Antibody Fv design against a stress responsive A/B barrel protein from Verticillium

The surface we will be looking at combines a helical stretch near the end of the target's chain with the neighboring loop and strands. It belongs to a stress responsive A/B barrel domain-containing protein from Verticillium, and our sequence may be just one domain of it. The binder was an antibody Fv. Every structure and every effect on binding here is a prediction model's educated guess, and none was measured.

The target sequence: MTINRITLFKIAKDEDRATLLGFYKTMQQTALKDGKPYILGVKAGVAAPNPRDQGYTVAVQSTFASTEDMAFYDNECAGHAKLKAFVKTVHEGAMMVYFENALE

The starting Fv: VH: QVQLQQSGPEVVKPGASVKMSCKASGYNFEFHELHWVRQKPGQGLDWIGYIFSFNGKIDYDEKFKGKATLTSDTSTSTAYMELSSLRSEDTAVYYCAREKHFGFFSYGLAYWGQGTLVTVSS VL: DIVMTQSPDSLAVSLGERVTMNCKSSQSLSGYGSGDQNLAWYQQKPGQSPKLLIYWASFRESGVPDRFSGSGSGTDFTLTISSVQAEDVAVYYCQQWYYGATFGGGTKLEIK

Here is the predicted structure of the unmutated complex.
Amino acid sequence: MTINRITLFKIAKDEDRATLLGFYKTMQQTALKDGKPYILGVKAGVAAPNPRDQGYTVAVQSTFASTEDMAFYDNECAGHAKLKAFVKTVHEGAMMVYFENALE
Amino acid sequence: QVQLQQSGPEVVKPGASVKMSCKASGYNFEFHELHWVRQKPGQGLDWIGYIFSFNGKIDYDEKFKGKATLTSDTSTSTAYMELSSLRSEDTAVYYCAREKHFGFFSYGLAYWGQGTLVTVSS
Amino acid sequence: DIVMTQSPDSLAVSLGERVTMNCKSSQSLSGYGSGDQNLAWYQQKPGQSPKLLIYWASFRESGVPDRFSGSGSGTDFTLTISSVQAEDVAVYYCQQWYYGATFGGGTKLEIK
Repeated sequence: MTINRITLFKIAKDEDRATLLGFYKTMQQTALKDGKPYILGVKAGVAAPNPRDQGYTVAVQSTFASTEDMAFYDNECAGHAKLKAFVKTVHEGAMMVYFENALE
Repeated sequence: QVQLQQSGPEVVKPGASVKMSCKASGYNFEFHELHWVRQKPGQGLDWIGYIFSFNGKIDYDEKFKGKATLTSDTSTSTAYMELSSLRSEDTAVYYCAREKHFGFFSYGLAYWGQGTLVTVSS
Repeated sequence: DIVMTQSPDSLAVSLGERVTMNCKSSQSLSGYGSGDQNLAWYQQKPGQSPKLLIYWASFRESGVPDRFSGSGSGTDFTLTISSVQAEDVAVYYCQQWYYGATFGGGTKLEIK
């Protein structure tokens, strides 16, 4: 039912990572569907460096009520569109997976 | 429903310019790339370029630089393409099309207009 | 510039036959692994606008019958129709999305 989403970014400059986190800081409150907040949760941070990080420098956890809301986030949401336009100019790679909780 | 409605056919003389439109509905116009594709009679698809109204980014295939000019009007959700210095070999159908995303990755032209026929004849 | 080459230019098959057609790029279309192949396939029936069939080389767009499948990676890609039907008469185009968005020359499918 609830959709959990993990997004990782390769963003080289500290300034660009801070700007990206700024977009995520307000995303849950300001992203609207039919005039109402629809994102259930957003957590994001600078990845702690380690030998297995494969160059990823920012990690994001987001939660949606449905795949329809996640599709809206990707294709219709004004707040996300601003974030994506910025990321497009600064990232060197990204990955995303999503899943329903399979536990319990 | 995503819809792209293109302006009607044009018949013009060599040396003229033409400006065609693509009016979008059913989505937030400024947050998606709007692409243009040419198809000459009996020939394949030929990518012209795109405009991304959110940040004003425009990209052209090299052979269309100086030939095509892409603009948009976000208040009317309309994209425009102007073709200049038309010659008979510019006779073609011109499509607009919108990409689709999965995450921040765009992956193809999922929505197409009906095409605008431009005929260049003396 | 990325050049996309399709083969064959045309083919004619009987109803129910399996069809393969090929698309080759002048450089690798790989992004973040095999799932990130920046290649799409389109179907264009006579007098109609193109229709997206396959994205990322192997994923079917919504509403596309499962007899259509895509495969390949890097520079070599294949579109397969497992059992051709009369409504599949069209020209098929591949398109790269790695840099710009250039199309292949197309493969015309006809029924014998």

Numbering runs sequentially along each chain, without an antibody numbering scheme. Binder residues carry VH or VL, and residues without a chain label are the target's. Each variant was built on the best design so far, the baseline, and compared with it. At the outset, the model could not place the Fv on the target with any confidence.

1. We begin with three substitutions of phenylalanine, one in each heavy-chain CDR: VH F31D, F54Y and F104Y. With the Fv unplaced, the old rings had no contacts we could trust. By the model, this variant was less likely to bind, and it was dropped. Its placement was just as uncertain. All three substitutions added polarity, but we cannot tell which of them mattered.

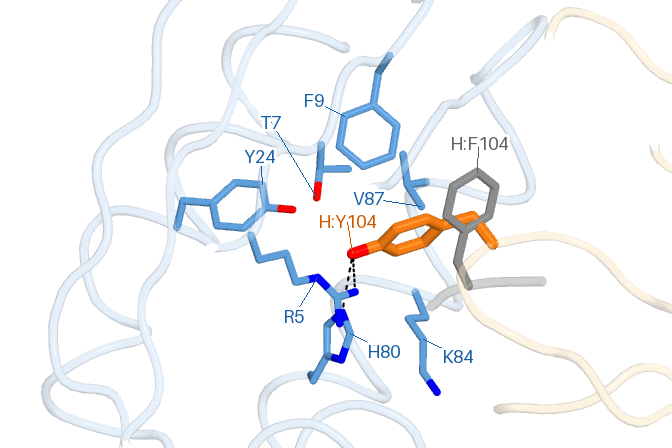
VH F104Y is shown with target residues including Thr7, Phe9, Lys84 and Val87, with the old side chain in gray, the new one in orange and the target's residues in blue. These views use one predicted model apiece and draw its polar contacts as dashes; the description keeps to bonds found in a majority of the models.

2. VH E33M exchanged a CDR-H1 glutamate, whose partners were likewise unknown, for methionine. Binding was predicted to be weaker, so the glutamate stayed. Again no reliable arrangement emerged. Losing the negative charge may have been the cost, though there were no dependable contacts to confirm it.

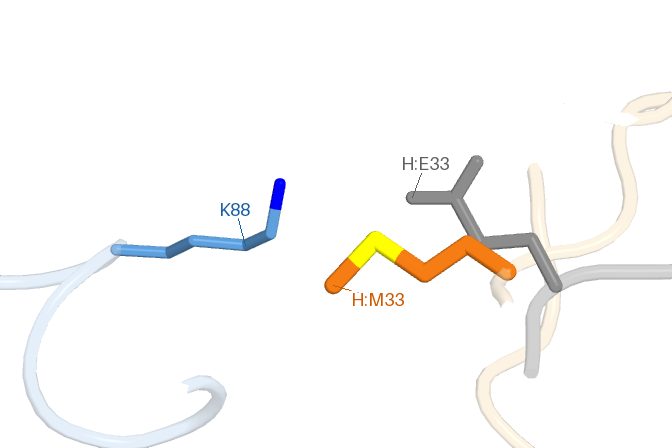
VH E33M is shown with the target's Lys88.

3. VH H101F replaced a histidine in CDR-H3, still with no known partner, by phenylalanine. The model made this variant far more likely to bind, and it became the baseline. The Fv now had a credible position, in which VH Phe101 lay against Lys84 and hydrogen-bonded through its backbone to Asn75. Lysine has a long hydrocarbon stem beneath its charge, and a nonpolar ring probably suited that stem better than histidine did.

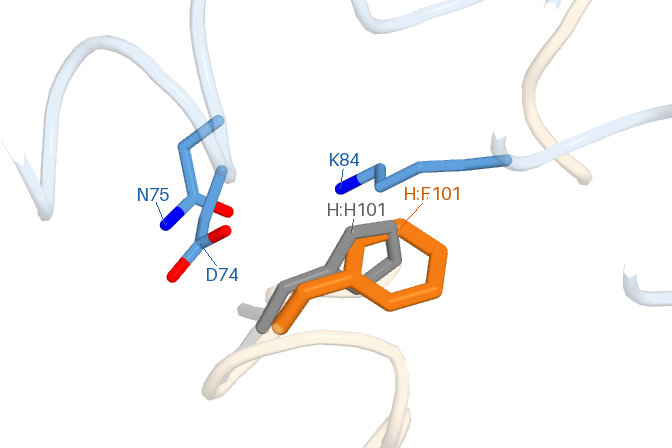
VH H101F is shown with the target's Asp74, Asn75 and Lys84.

4. Three adjacent CDR-H3 positions changed together in VH K100N, F101L and F102I. VH Lys100 had rested on Asn75, VH Phe101 had engaged Asn75 and Lys84, and VH Phe102 had covered Met96 and Tyr98. The combination was predicted to destabilize the complex and was set aside. The leucine kept the contacts of the ring it replaced, but the asparagine only grazed Asn75, and the isoleucine only brushed Asp74 and Met96. VH Phe104 also left His80. Smaller side chains seemed to fill the interface less well, although no single substitution can be blamed.

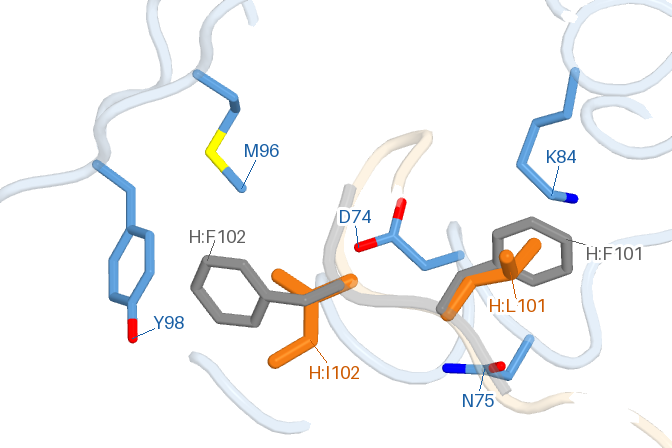
VH F101L and F102I are shown with the target's Asp74, Asn75, Lys84, Met96 and Tyr98.

5. In CDR-H2, VH F52Y added a hydroxyl to a ring that sat against Ala85 and Lys88 on the helix. The variant was predicted to bind more weakly, and phenylalanine was retained. Yet the tyrosine kept both contacts and gained a hydrogen bond to the backbone of Ala85, so the contacts alone do not explain the result. Perhaps that bond did not repay the cost of taking the hydroxyl out of water.

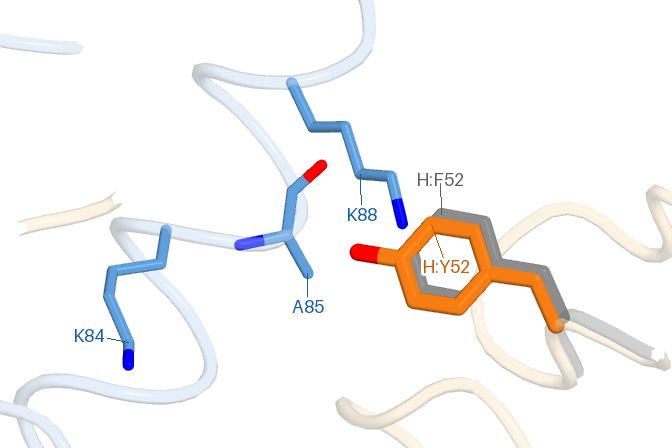
VH F52Y is shown with the target's Lys84, Ala85 and Lys88.

6. VH F31Y made the same chemical change in CDR-H1, where the ring lay across Ala81, Lys82 and Ala85. This substitution was predicted to stabilize the complex, and it was carried forward. VH Tyr31 touched the same residues, so no new contact accounted for the gain. One possibility is that the hydroxyl could stay in water here while the ring went on covering the small alanines.

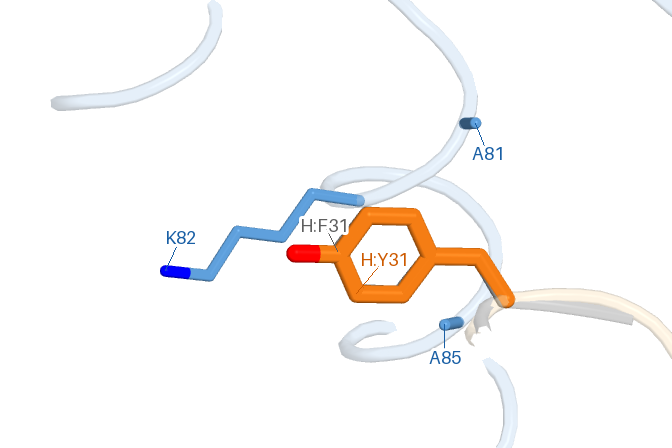
VH F31Y is shown with the target's Ala81, Lys82 and Ala85.

7. Three glycines acquired side chains in VH G103D, VL G33K and VL G35L. The backbone of VH Gly103 had hydrogen-bonded to Asp74 and Lys84, while the two CDR-L1 glycines had no lasting contact with the target. Tighter binding was predicted, and all three substitutions entered the baseline. VL Lys33 now lay against His91 and Glu92 and hydrogen-bonded to the backbone of His91. VH Asp103 only skimmed Lys84, and VL Leu35 found no regular partner. The Fv also shifted: VH Phe52 reached Thr89, VH Phe101 reached Lys88, and the backbone of VH Phe102 bonded to Lys84. Meanwhile VH Asn28 left Ala78 and Ala81, and VH Phe54 left Thr89. A light-chain foothold beside an acidic residue is a plausible reason for the gain, as are stiffer loops, but the credit belongs to the group.

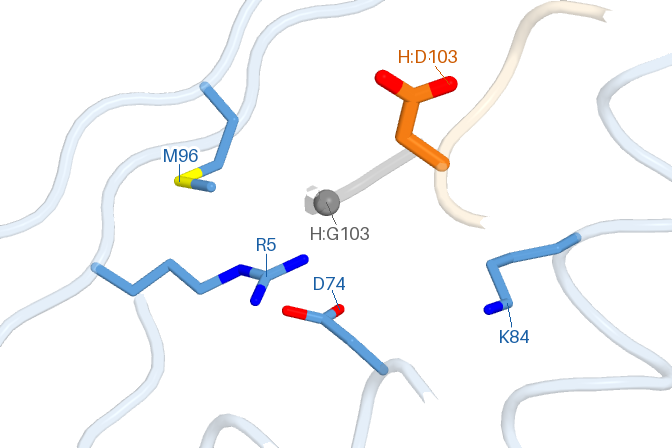
VH G103D is shown with the target's Arg5, Asp74, Lys84 and Met96.

8. VH H32Y enlarged a CDR-H1 residue that had no consistent contact with the target. The model predicted much weaker binding, and the baseline stood. The tyrosine did not engage the target either, but the Fv moved. VH Tyr31 lost Lys82 and Ala85, and VH Glu33 lost its packing against Lys88, while VH Phe54 picked up Ala81 and Lys82 and VH Phe102 picked up Ala81. The histidine may have been supporting the loop shape that positioned its two neighbors.

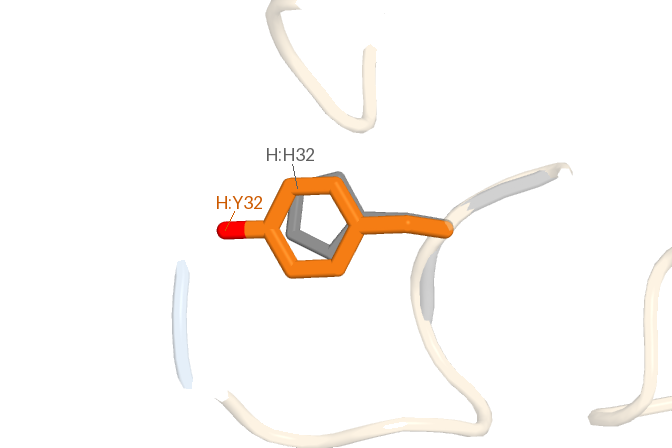
VH H32Y is shown with the old binder laid onto the new pose and no target residue near enough to draw.

9. The next variant combined VH F54Y, N55D and D103Y. VH Phe54 had covered Ala85 and Phe86, VH Asn55 had rested on Thr89, and VH Asp103 had been at the fringe of Lys84. Together they were predicted to destabilize the complex severely, and none was kept. VH Tyr54 added Thr89 to the old contacts, VH Asp55 stayed on Thr89, and VH Tyr103 met Met96. VH Ser106 gained a hydrogen bond to Lys88, but the backbone bond from VH Phe102 to Lys84 disappeared. That loss, or the extra polarity against the helix, may have outweighed the additions; the contacts do not settle it.

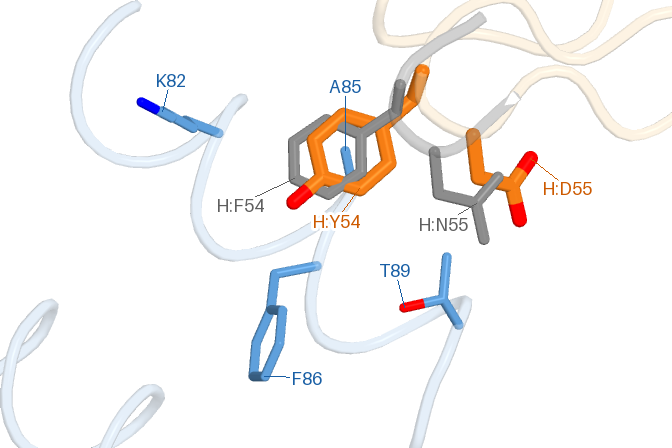
VH F54Y and N55D are shown with the target's Lys82, Ala85, Phe86 and Thr89.

10. VH F102L altered a residue that was by now meeting the target through its backbone bond to Lys84. The leucine variant was less likely to bind, by the model, and was discarded. VH Leu102 kept no stable contact, and VH Glu33 no longer lay against Lys88, although VH Phe54 regained Thr89. A side chain can matter even when the backbone makes the bond, and this ring probably helped hold CDR-H3 in place.

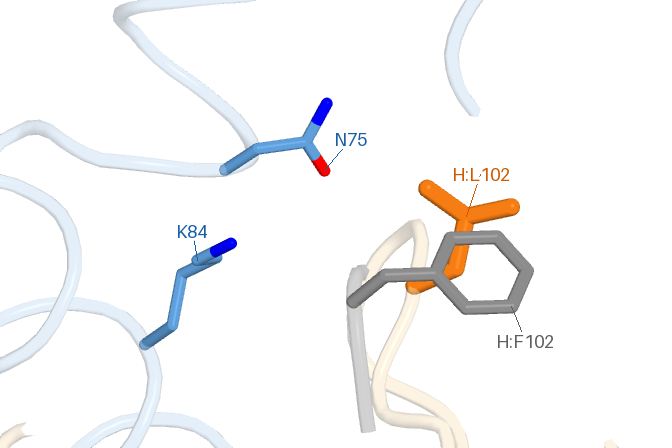
VH F102L is shown with the target's Asn75 and Lys84.

11. VH E30T put a short, branched side chain in place of a CDR-H1 glutamate with no persistent target partner. Predicted binding weakened sharply, so the glutamate remained. The threonine also stayed clear of the target, and the Fv slid. VH Tyr31 came off Lys82 and Ala85 and VH Glu33 lost its packing on Lys88, as VH Phe54 met Lys82 and VH Phe102 met Lys84 and Ala85. The cause was presumably indirect, perhaps an altered loop or weaker long-range attraction to the lysine-rich helix.

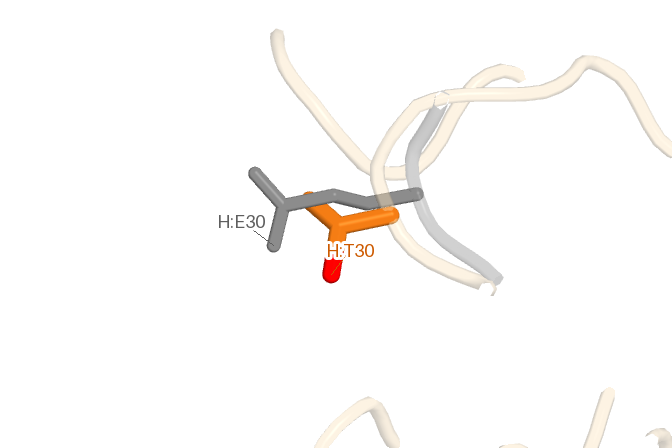
VH E30T is shown with the old binder laid onto the new pose and no target residue within drawing range.

12. VH F101W tried a larger ring where phenylalanine lay against Lys84 and Lys88. The model expected this variant to bind more weakly, and it was not adopted. The tryptophan touched Lys84 and Ala85 but gave up Lys88, and VH Phe102 lost its backbone bond to Lys84. VH Asp103 formed a salt bridge with Arg5, yet also came close to the like-charged Asp74. The extra bulk apparently rearranged a loop that phenylalanine had fitted well.

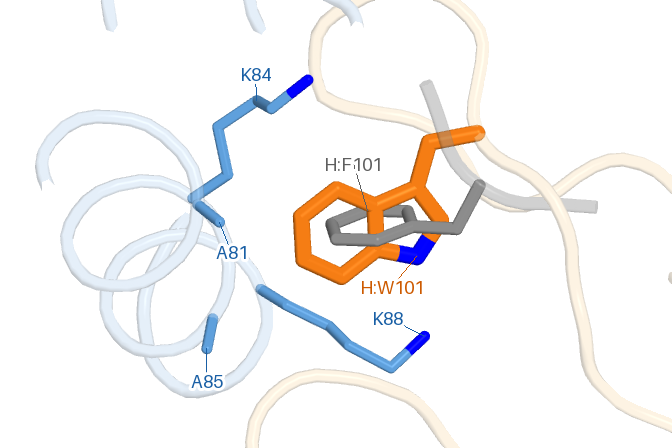
VH F101W is shown with the target's Ala81, Lys84, Ala85 and Lys88.

13. At the base of CDR-H3, VH E99P replaced a glutamate that formed a salt bridge with Lys88. The model rated the variant far less likely to bind, and the baseline was unchanged. The proline had no lasting target contact, and the Fv settled elsewhere. VH Tyr31 traded Lys82 and Ala85 for Ala78, VH His32 touched Asn75 and bonded to its backbone, and VH Glu33 lost its packing on Lys88. The broken charge pair is the likeliest reason, though proline may also have distorted the loop.

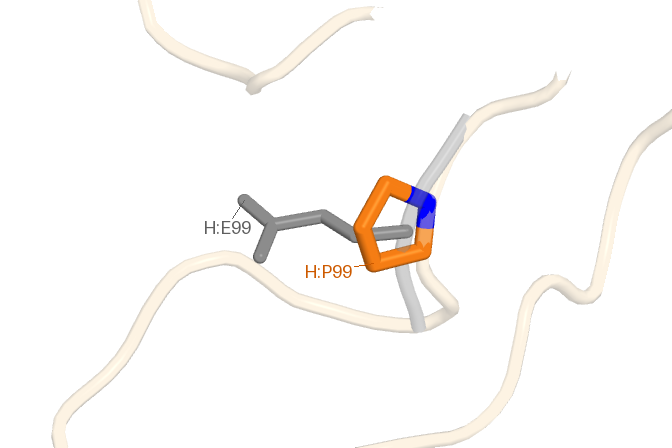
VH E99P is shown with the old binder laid onto the new pose and no target residue close enough to appear.

14. VH F105Q exchanged a CDR-H3 ring that covered His91 and Ala94 for a polar amide. A large destabilization of the complex was predicted, and the ring was kept. The glutamine held on to neither residue, and a new contact between VH Phe54 and Thr89 did not make up for it. This patch, where the target's loop runs into a strand, seemed to need a broad nonpolar face.

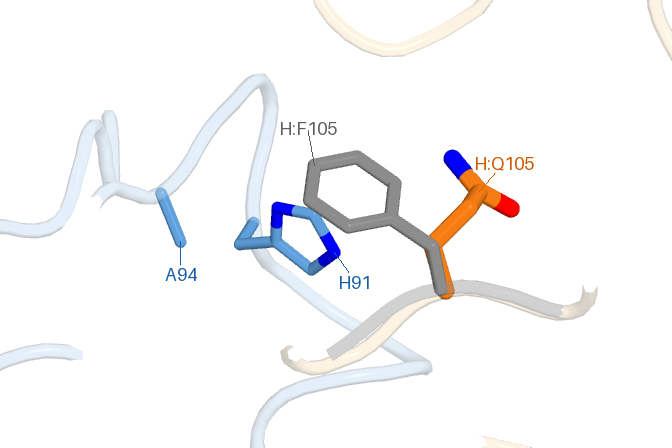
VH F105Q is shown with the target's His91 and Ala94.

15. VH Y31V, VH F54L and VL K33R came together. VH Tyr31 had spanned Ala81, Lys82 and Ala85, VH Phe54 had covered Ala85 and Phe86, and VL Lys33 had engaged His91 and Glu92. This variant was predicted to bind more weakly and was left behind. The Fv moved toward the start of the helical stretch, with the valine on Glu76, Ala78 and Ala81, the leucine on Ala78, Ala81 and Lys82, and VH Asn28 hydrogen-bonding to Glu76. The arginine merely brushed Ala94. VH Phe52 left Lys88 and Thr89, and VH Glu33 no longer rested on Lys88. Removing two rings may have loosened the hold on the helix, but we cannot separate that from the light-chain substitution.

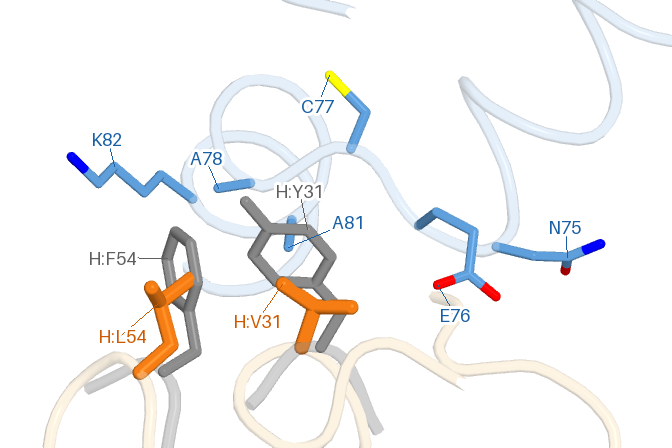
VH Y31V and F54L are shown, with the old binder laid onto the new pose, alongside target residues including Glu76, Ala78, Ala81 and Lys82.

16. VH F54N placed a small polar residue where the ring had covered Ala85 and Phe86. Much weaker binding was predicted, and the substitution was rejected. The asparagine hardly reached Ala85 and lost Phe86 altogether. Because it came alone, this substitution gave the clearest evidence that the position benefited from a large hydrophobic side chain.

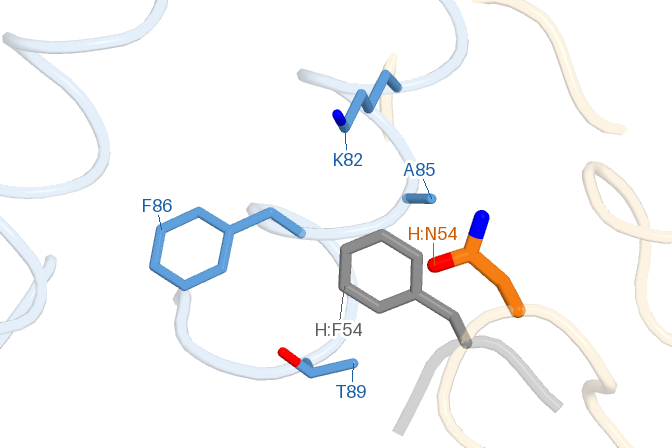
VH F54N is shown with the target's Lys82, Ala85, Phe86 and Thr89.

The best design overall was variant 7, carrying VH F31Y, H101F and G103D with VL G33K and G35L. By the model it was far more likely to bind than the starting Fv, although its predicted interface was only moderately confident.

Its sequence: VH: QVQLQQSGPEVVKPGASVKMSCKASGYNFEYHELHWVRQKPGQGLDWIGYIFSFNGKIDYDEKFKGKATLTSDTSTSTAYMELSSLRSEDTAVYYCAREKFFDFFSYGLAYWGQGTLVTVSS VL: DIVMTQSPDSLAVSLGERVTMNCKSSQSLSGYKSLDQNLAWYQQKPGQSPKLLIYWASFRESGVPDRFSGSGSGTDFTLTISSVQAEDVAVYYCQQWYYGATFGGGTKLEIK

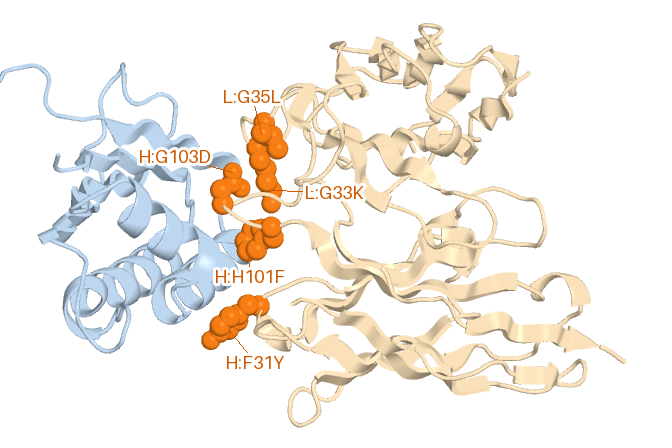
The whole final complex is shown with the target in pale blue, the binder in pale orange and the side chains that differ from the start as orange spheres.

So what did this target want from a binder? Along the helix from Ala81 to Thr89, the predictions favored aromatic rings laid over alanines and lysine stems: tyrosine at VH 31 and phenylalanine at VH 52, 54 and 101, with VH Asn55 beside them on Thr89. They also favored acidic partners for Lys88, which formed salt bridges with both VH Glu33 and VH Glu99.

Beyond the helix, the preferred design used more phenylalanines from CDR-H3. VH Phe105 covered His91 and Ala94, and VH Phe102 presented its backbone to Lys84. VH Phe104 lay against Thr7, Phe9, Lys84, Val87, His91 and Ala94 and bonded through its backbone to His91, though it was never changed alone. VL Lys33 extended the interface to Glu92, but it too was tested only in combination.

The predictions argued against small or polar replacements for these rings, against tryptophan at VH 101, and against a hydroxyl at VH 52, even one that made a hydrogen bond. They also favored leaving VH Glu30 and VH His32 alone: neither held the target directly, yet replacing either moved the Fv and greatly weakened predicted binding.